# Side-chain substitutions in a nanobody directed at a tail assembly chaperone

The target was a tail assembly chaperone, or possibly one domain of it, with the sequence: MANPIKGEIAFDADGTPYKLVFDFNAIVAIEEEFDIKMEDLGEVMGAKASSFRKVFQIGLQRFHDDVTEEEAGDIITAVGTAEASQLITRAFQASFPATEAGNTNARPQKAKGRRTG

The starting binder was a nanobody (VHH) of 125 residues: QVQLVETGGGLVQTGGSLRLSCKASGRTFYLYTMGWFRQAPGKERDFVAKIDPFGLSTTYADSVKGRFTISRDNASNMVYLLMNNLKPEDTAVYYCAATRGPSRSLFYESDYEYWGQGTQVTVSS

Predicted complex (target, then binder):
């Protein structure tokens, strides 16, 4: 593979090449599936294997629209859960570079008098 | 169960940079929210930064925002804290911490289940 283009991440599973990307349609699909805020998605995927698998399947849909949930699970097994989780992380970071790292919705140190900007 | 080992501490001049690393043992690193805390002499362990299990959401204490960056690599079971523009008040023992489960607070020592032994960061004037 040459280089990632606009948030796609290339990988192989059992000799088959795949591309993972979380484009806008993937975000819509995630929101429709889980009814959660995107900042909570990492914890949701960490809590339930079915959520992890579904997000992985959604990330494959742009380039592999015929991959079923069960097949996505087989791909995760083939690459391993640690690698699959890192692939998701890389794909999200590539599509949504941090806008501003920050203490949003946090409660530490009596969060008061804070300004954005 | 997770065992955590921090490395990368040391002595650095004001304005300098340092990257701390935390190696986590175990097969299920991706299940954990990871955090960095620090403890100056005579003080409690204070929250520095946290990162969710897949690295999709990060949160920082106000005192380090814009200067520190937390990241993770689930393939190698690593968490990092990149510290730029260091100040004498950043001098502390830095601890890596881990916990499971959906929680929104995770800003206090009591919220985390597993801890490393810490690495010293000293920022000289």
């Amino acid at each position: 593979m040459a280089n990632p283009i606009k948030g796609e991440i290339a990988f192989d599973a059992d000799g088959t090449p795949y591309k993972l990307v979380f484009d806008f349609n993937a975000i819509v699909a995630i929101e429709e599936e889980f009814d959660i805020k995107m900042e909570d998605l990492g914890e949701v995927m960490g809590a339930k294997a079915s959520s992890f698998r579904k997000v992985f399947q959604i990330g494959l849909q742009r380039f592999h629209d015929d991959v079923t949930e069960e097949e996505a699970g087989d791909i995760i097994t083939a690459v391993g859960t640690a690698e699959a989780s890192q692939l998701i992380t890389r794909a999200f970071q590539a599509s949504f570079p941090a806008t501003e790292a920050g203490n949003t919705n946090a409660r530490p140190q009596k969060a008061k008098g804070r300004r954005t900007g | 169960q997770v065992q955590l080992v921090e490395t990368g501490g040391g002595l650095v001049q004001t304005g300098g940079s340092l990257r701390l690393s935390c190696k986590a043992s175990g097969r299920t690193f991706y299940l954990y929210t990871m955090g960095w805390f620090r403890q100056a002499p005579g003080k409690e362990r204070d929250f520095v930064a946290k990162i969710d299990p897949f690295g999709l959401s990060t949160t920082y204490a106000d005192s380090v925002k814009g200067r520190f960056t937390i990241s993770r690599d689930n393939a190698s079971n690593m968490v990092y804290l990149l510290m730029n523009n260091l100040k004498p008040e950043d001098t502390a023992v830095y601890y890596c911490a881990a916990t499971r489960g959906p929680s929104r607070s995770l800003f206090y020592e009591s919220d985390y289940e597993y801890w490393g032994q810490g690495t010293q960061v000293t920022v000289s004037s």

The site consisted of two helical stretches of the target, running from M38 to F52 and from T81 to Q93, and a loop extending from T99 to Q109. Residues are numbered sequentially along each chain, without an antibody numbering scheme. All complexes described here were modelled, and every binding outcome is a prediction drawn from those models rather than a measurement.

In the starting complex, the binder's CDR2 lay across the helices, with D52, P53, F54, L56 and S57 all touching the target. Y30 of CDR1 rested on target F52, T81 and S85, and framework residues N74 and A75 met target S85 and Q86. Binder F47 and F107 lay against the target's loop near P108.

A script chose the swaps, all of them in the binder. Each variant was built from and compared with the best design so far, called the reference, which was initially the starting nanobody.

## CDR2 along the E39–E43 helix

The first variant carried P53→V in CDR2 and ranked worse than the reference. The proline had rested against target G42 and E43, whereas the valine variant could not be placed on the target with confidence. Valine branches close to the backbone and may have been an awkward shape for this position, although no reliable contacts were available to test that idea.

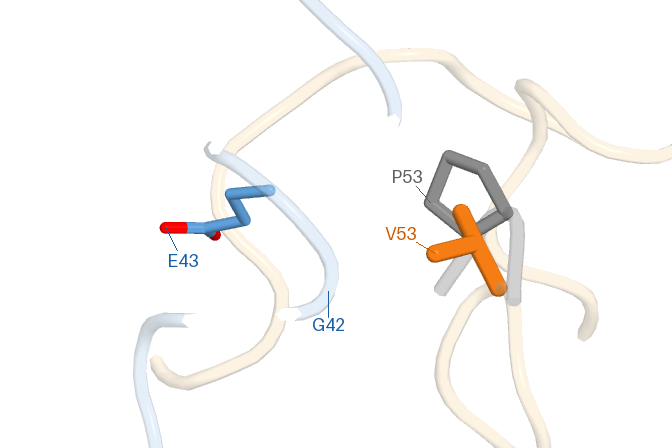
The P53→V swap beside target G42 and E43, with the old side chain in gray, the new one in orange and target residues in blue. Only one of the repeated predictions is pictured each time, with dashes for its possible hydrogen bonds; some don't hold up in repeat predictions, and the text doesn't count them.

With S57→P, further along the same loop, predicted affinity fell sharply. The serine had lain against target E39, and the variant had no dependable binding geometry. Proline restricts the backbone and removes its amide hydrogen, so it may have prevented CDR2 from adopting the shape that fitted the helix.

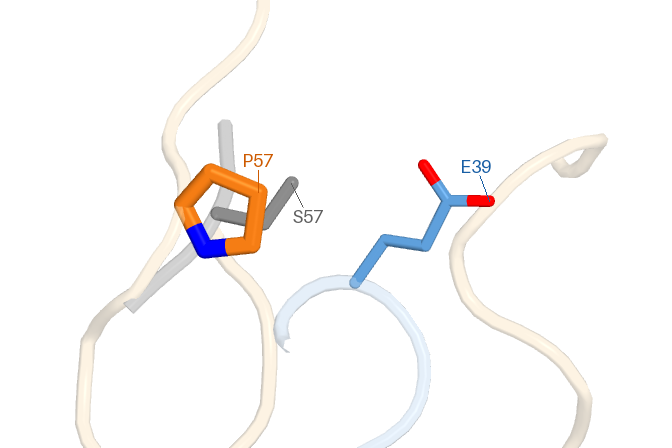
The S57→P swap next to target E39.

The paired swaps D52→T and P53→D ranked far worse. Both original residues had touched target G42, with the proline also reaching E43, and the model could no longer settle the binder on the site. Moving a carboxylate along the loop may have brought it too near the target's E43, but the effect of that change could not be separated from that of the threonine.

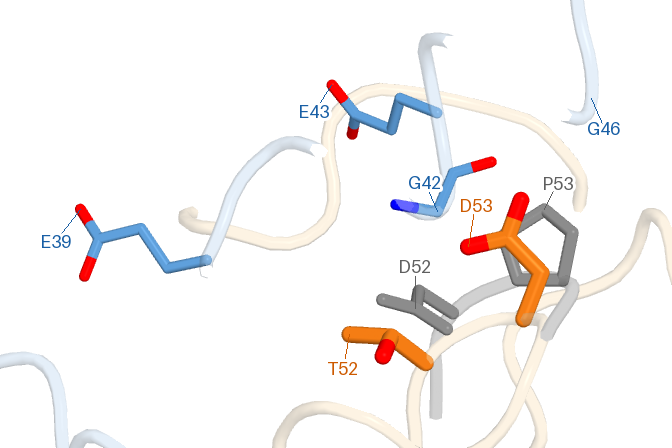
The D52→T and P53→D swaps with target E39, G42, E43 and G46.

Made alone, D52→Y caused a large fall in predicted affinity. The short aspartate had sat directly against target G42, and the tyrosine variant gave no trustworthy pose. Because glycine has no side chain, a partner can approach the helix very closely there. The aspartate's compact shape, its charge or both may have been needed for that approach.

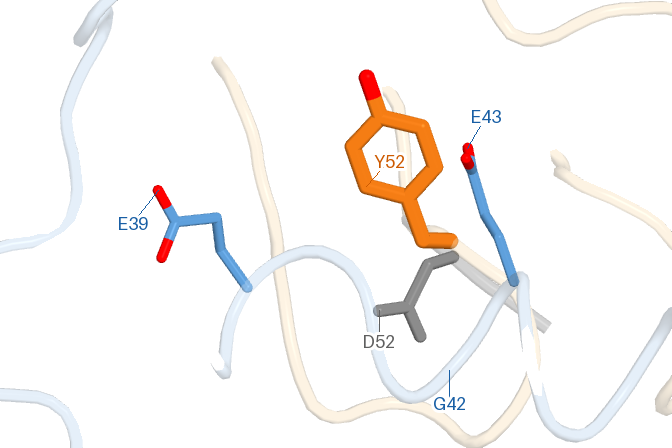
The D52→Y variant laid onto the reference pose, near target E39, G42 and E43.

## The flanking loops and the core of CDR2

A variant combining L31→N in CDR1 with L106→W in CDR3 ranked about level with the reference. Asparagine, like leucine before it, only grazed target G46. The tryptophan lay against target E43, whereas the leucine had made no lasting contact, and in the shifted pose binder K50 formed a salt bridge with that same glutamate.

At the same time, binder Y30 lost its packing against target F52 and S85, and binder L56 came away from G42. The gains and losses plausibly cancelled, and neither swap was carried forward.

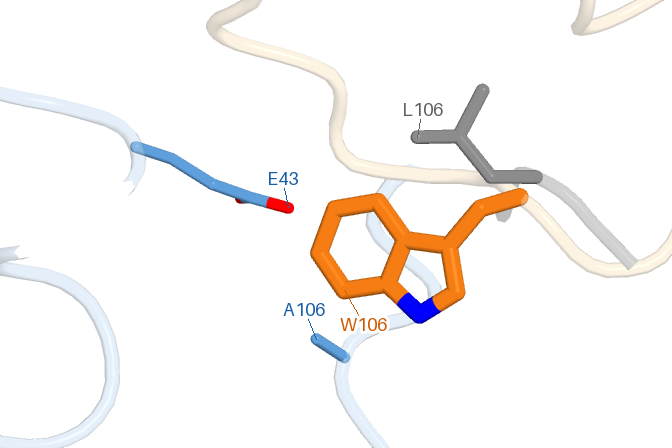
The binder's L106→W swap with target E43 and A106.

Back in CDR2, D52→W ranked far below the reference. The aspartate's contact with target G42 gave way to a complex that could not be modelled reliably. Tryptophan, like tyrosine, replaced a small charged group with a broad ring, and probably neither fitted the space nor supplied the same polar chemistry.

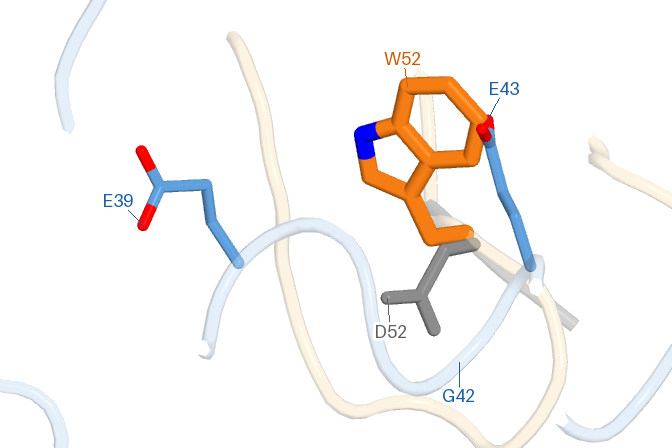
The D52→W variant superimposed on the reference pose, with target E39, G42 and E43.

Predicted affinity dropped steeply with F54→E. The phenylalanine had reached between the helices, packing against target G42, M45, F52, S85 and I88 while its backbone hydrogen-bonded to T89. No convincing pose was found with glutamate. A charged side chain is costly to bury among methionine, phenylalanine and isoleucine, and it would probably have left much of the ring's space unfilled.

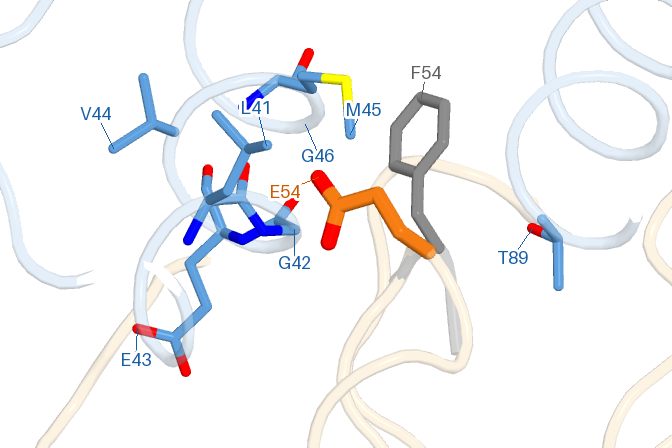
The F54→E variant laid onto the reference pose, among target L41, G42, M45, G46 and T89.

When D52→H was combined with R104→K in CDR3, the variant ranked far worse. The aspartate had lain on target G42, the arginine had only brushed E43, and the new binder's placement was uncertain. The result agreed with the earlier changes at position 52, although a contribution from the lysine could not be excluded.

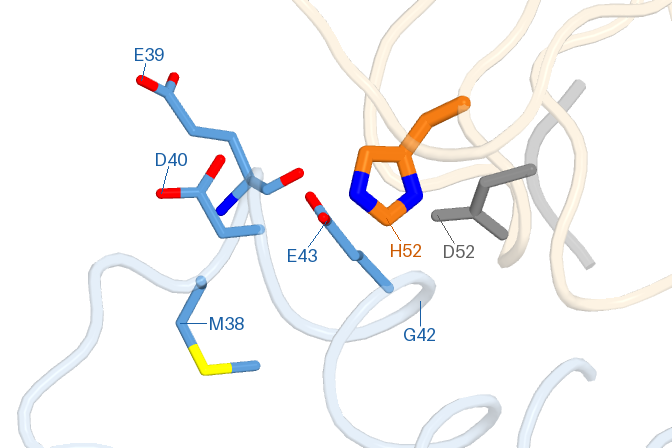
The D52→H swap beside target M38, E39, D40, G42 and E43.

The swap L56→F, also in CDR2, lowered predicted affinity greatly. Leucine had fitted against target L41, G42 and F92, but phenylalanine yielded no well-defined complex. Since both side chains are hydrophobic, the likelier difficulty was shape: a larger, flat ring may not have fitted a patch that accommodated an aliphatic group.

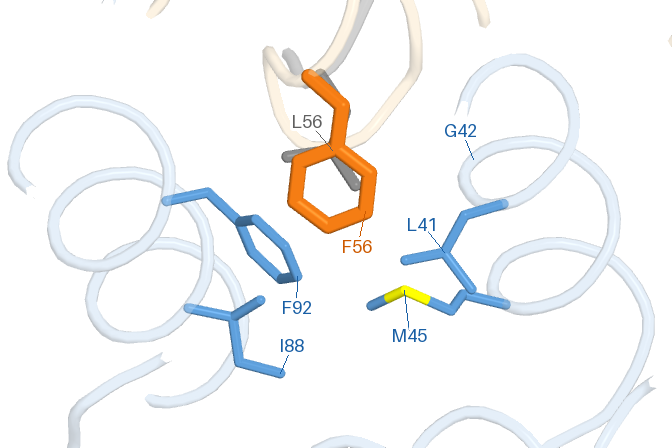
The L56→F swap with target L41, G42, M45, I88 and F92.

With D52→I, the ranking was again far worse. The variant had no reliable pose in which to assess the former contact with target G42. Isoleucine is much smaller than tyrosine or tryptophan, so ring bulk alone could not explain the behaviour of this position. The common feature was loss of the aspartate, whose short polar side chain may also have helped to hold the CDR2 turn in shape.

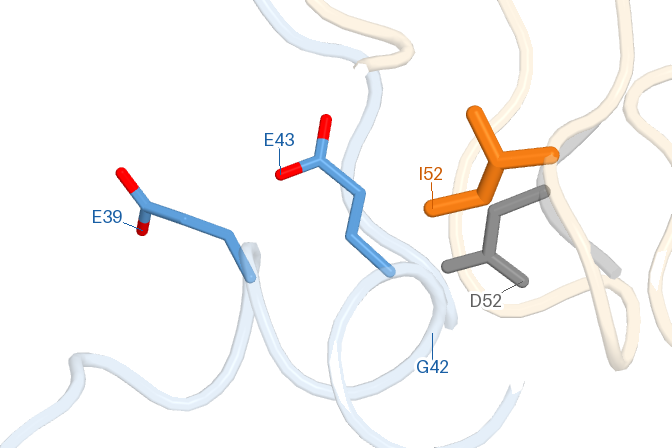
The D52→I swap near target E39, G42 and E43.

The neighbouring swaps L56→I and S57→A together raised predicted affinity. Isoleucine retained the packing against target L41 and F92 but no longer touched G42, while alanine lay against E39 as serine had done. The improvement therefore came without any new partner, perhaps through a better fit to the hydrophobic patch. This comparison alone could not divide the credit between the swaps, and both were kept in the new reference.

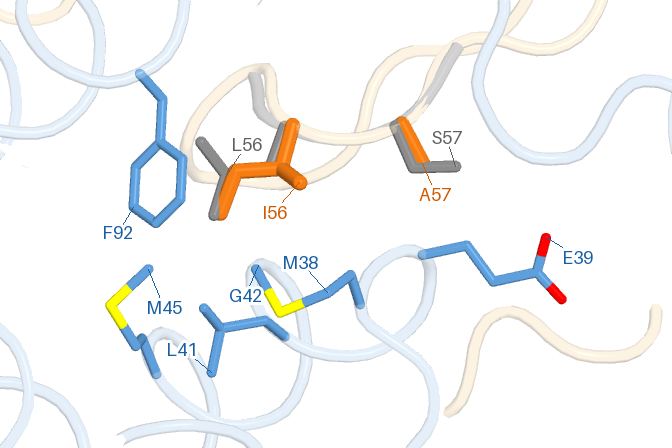
The L56→I and S57→A swaps with target M38, E39, L41, G42, M45 and F92.

## The CDR1 edge and the CDR3 contact with E43

In CDR1, R27→L ranked better than the reference. The arginine had made only glancing contact with target T81, and the leucine had no persistent contact with the target at all. The binder shifted on the site, but the contacts at this position did not explain the gain. L27 was carried forward.

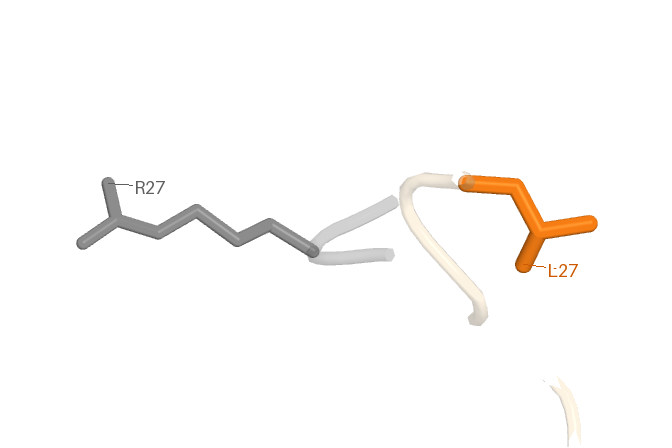
The R27→L swap, with the previous binder laid onto the new pose and no target residue near enough to be drawn.

Two swaps in CDR3, R100→L and S103→T, produced a large drop in predicted affinity. In the reference, R100 had no regular partner on the target, whereas S103 packed against target E43 and hydrogen-bonded to it through both backbone and side chain. The variant could not be positioned with confidence. Threonine's added methyl group may have disturbed this close arrangement, or the arginine may have supported the loop from within; the pair did not distinguish these possibilities.

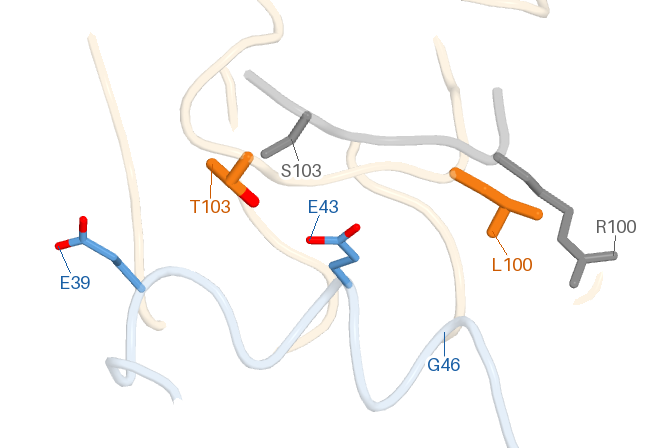
The R100→L and S103→T swaps with target E39, E43 and G46.

The single swap S103→G ranked worse. Glycine preserved the backbone hydrogen bond to target E43, but the side-chain hydrogen bond and the packing were lost, and the pose moved. This suggested that the serine side chain contributed in its own right, its small hydroxyl group being a suitable partner for a glutamate.

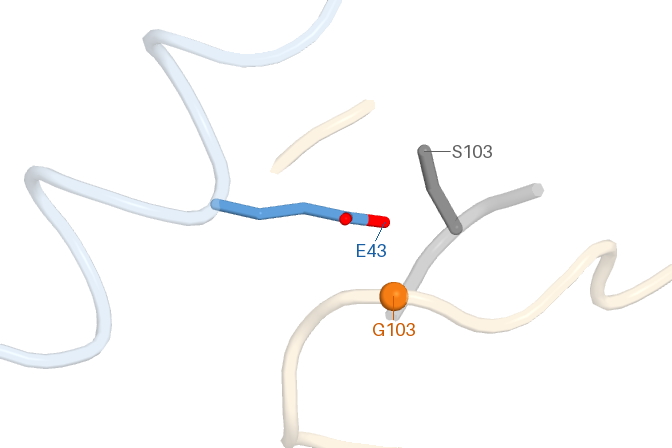
The S103→G swap beside target E43, with the previous binder laid onto the new pose.

## The helix face from L41 to G46

Reversing an earlier change with I56→L lowered predicted affinity. Leucine touched target L41 and F92, as isoleucine had, and regained the contact with G42. However, the binder shifted and its A57 lost contact with target E39.

Because A57 was present in both designs, this variant isolated a preference for isoleucine at position 56, at least in this background. Touching more of the target was not in itself an advantage, and isoleucine's branching may have seated the neighbouring part of the loop better.

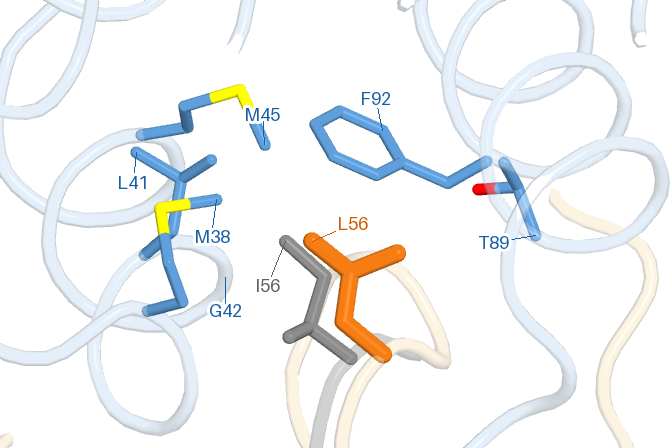
The I56→L swap among target M38, L41, G42, M45, T89 and F92.

Predicted affinity was essentially unchanged by P53→Q in CDR2. Glutamine kept the contact with target G42 but gave up the one with E43, in a shifted pose. Proline was thus not indispensable. A neutral side chain without branching near the backbone may have been easier to accommodate than valine, although the two were tested against different references. The reference retained P53.

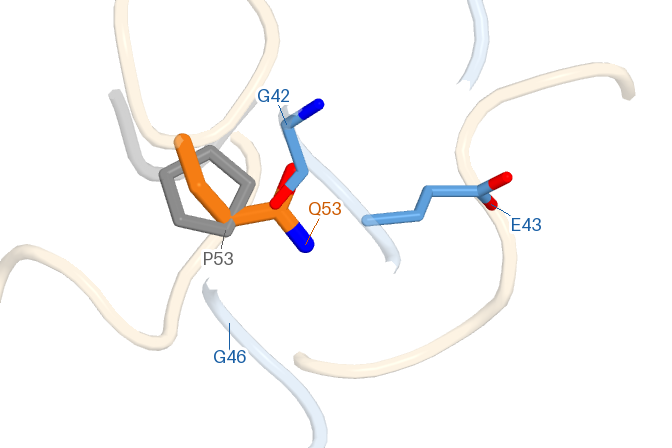
The P53→Q swap with target G42, E43 and G46.

With L31→S in CDR1, predicted affinity rose. By this stage the leucine was packed against target G46, and serine replaced that contact with a hydrogen bond to the glycine's backbone. A glycine offers little nonpolar surface but leaves its backbone accessible, which probably suited a short hydroxyl-bearing side chain. Polarity alone may not have sufficed, since asparagine had made no such bond in the earlier paired variant. S31 became part of the reference.

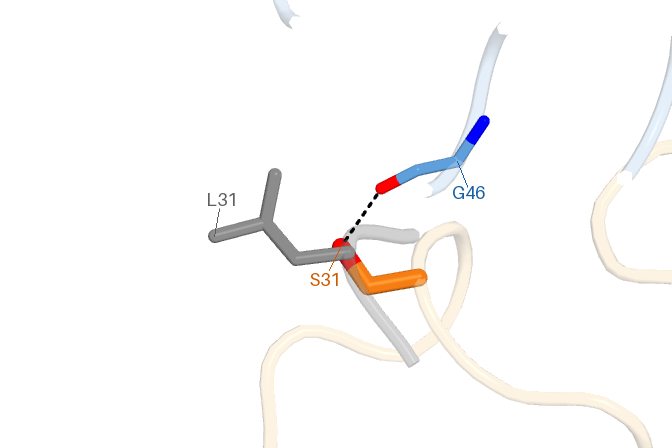
The L31→S swap beside target G46.

The CDR3 swap G101→R ranked about the same as the reference. Glycine had been in marginal contact with target E43, and arginine, despite its complementary charge, formed no stable interaction with the target. Binder S103 also lost its side-chain hydrogen bond to E43, although the ranking did not clearly reflect that loss. The swap was not retained.

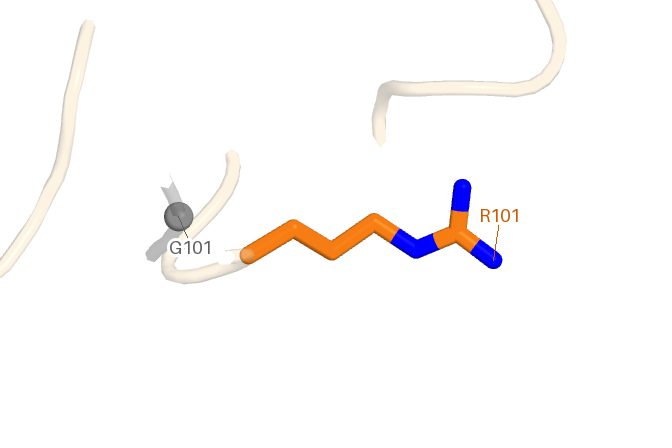
The G101→R swap, with no target residue close enough to be drawn.

## The resulting interface

The best design overall carried R27→L, L31→S, L56→I and S57→A. It ranked far better than the starting nanobody, and its interface was predicted with confidence.

Its sequence was: QVQLVETGGGLVQTGGSLRLSCKASGLTFYSYTMGWFRQAPGKERDFVAKIDPFGIATTYADSVKGRFTISRDNASNMVYLLMNNLKPEDTAVYYCAATRGPSRSLFYESDYEYWGQGTQVTVSS

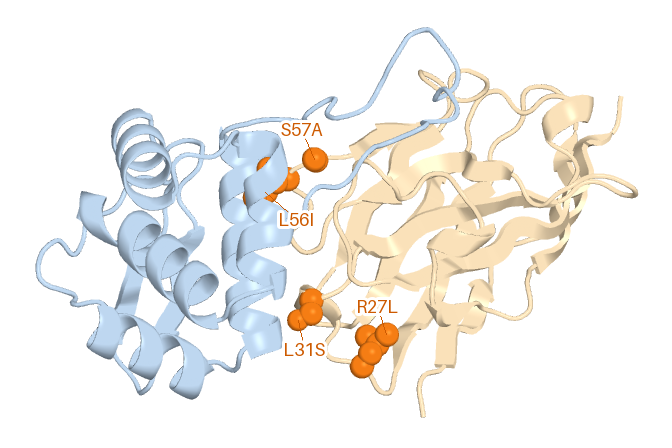
The whole final complex, with the target in pale blue, the binder in pale orange and side chains that differ from the start as orange spheres.

The predictions favored a binder anchored by CDR2 between the target's helices. They supported the aromatic F54 against target M45, F52 and I88, isoleucine at binder position 56 against L41 and F92, and D52 beside G42. Binder position 57 accepted a small serine or alanine next to E39, while position 53 accepted proline or glutamine. On either side, the models favored serine at binder position 31 for the backbone of target G46 and at position 103 for E43. Leucine was preferred to arginine at position 27, for reasons that remained unclear.

Other contacts in the final model were never tested by substitution. Binder Y30 lay on target F52, T81 and S85, N74 and A75 met the S85–Q86 region, T58 hydrogen-bonded to the backbone of T99, and F107 rested on P108.

The predictions disfavored each replacement tried for binder D52, as well as valine at position 53, glutamate at 54, phenylalanine at 56, proline at 57 and glycine at 103. Adding a bulky or positively charged side chain to CDR3 brought no evident benefit in the variants examined. On the whole, they favored closely fitted hydrophobic groups between the helices, bordered by short polar side chains able to reach the target's exposed backbone and E43.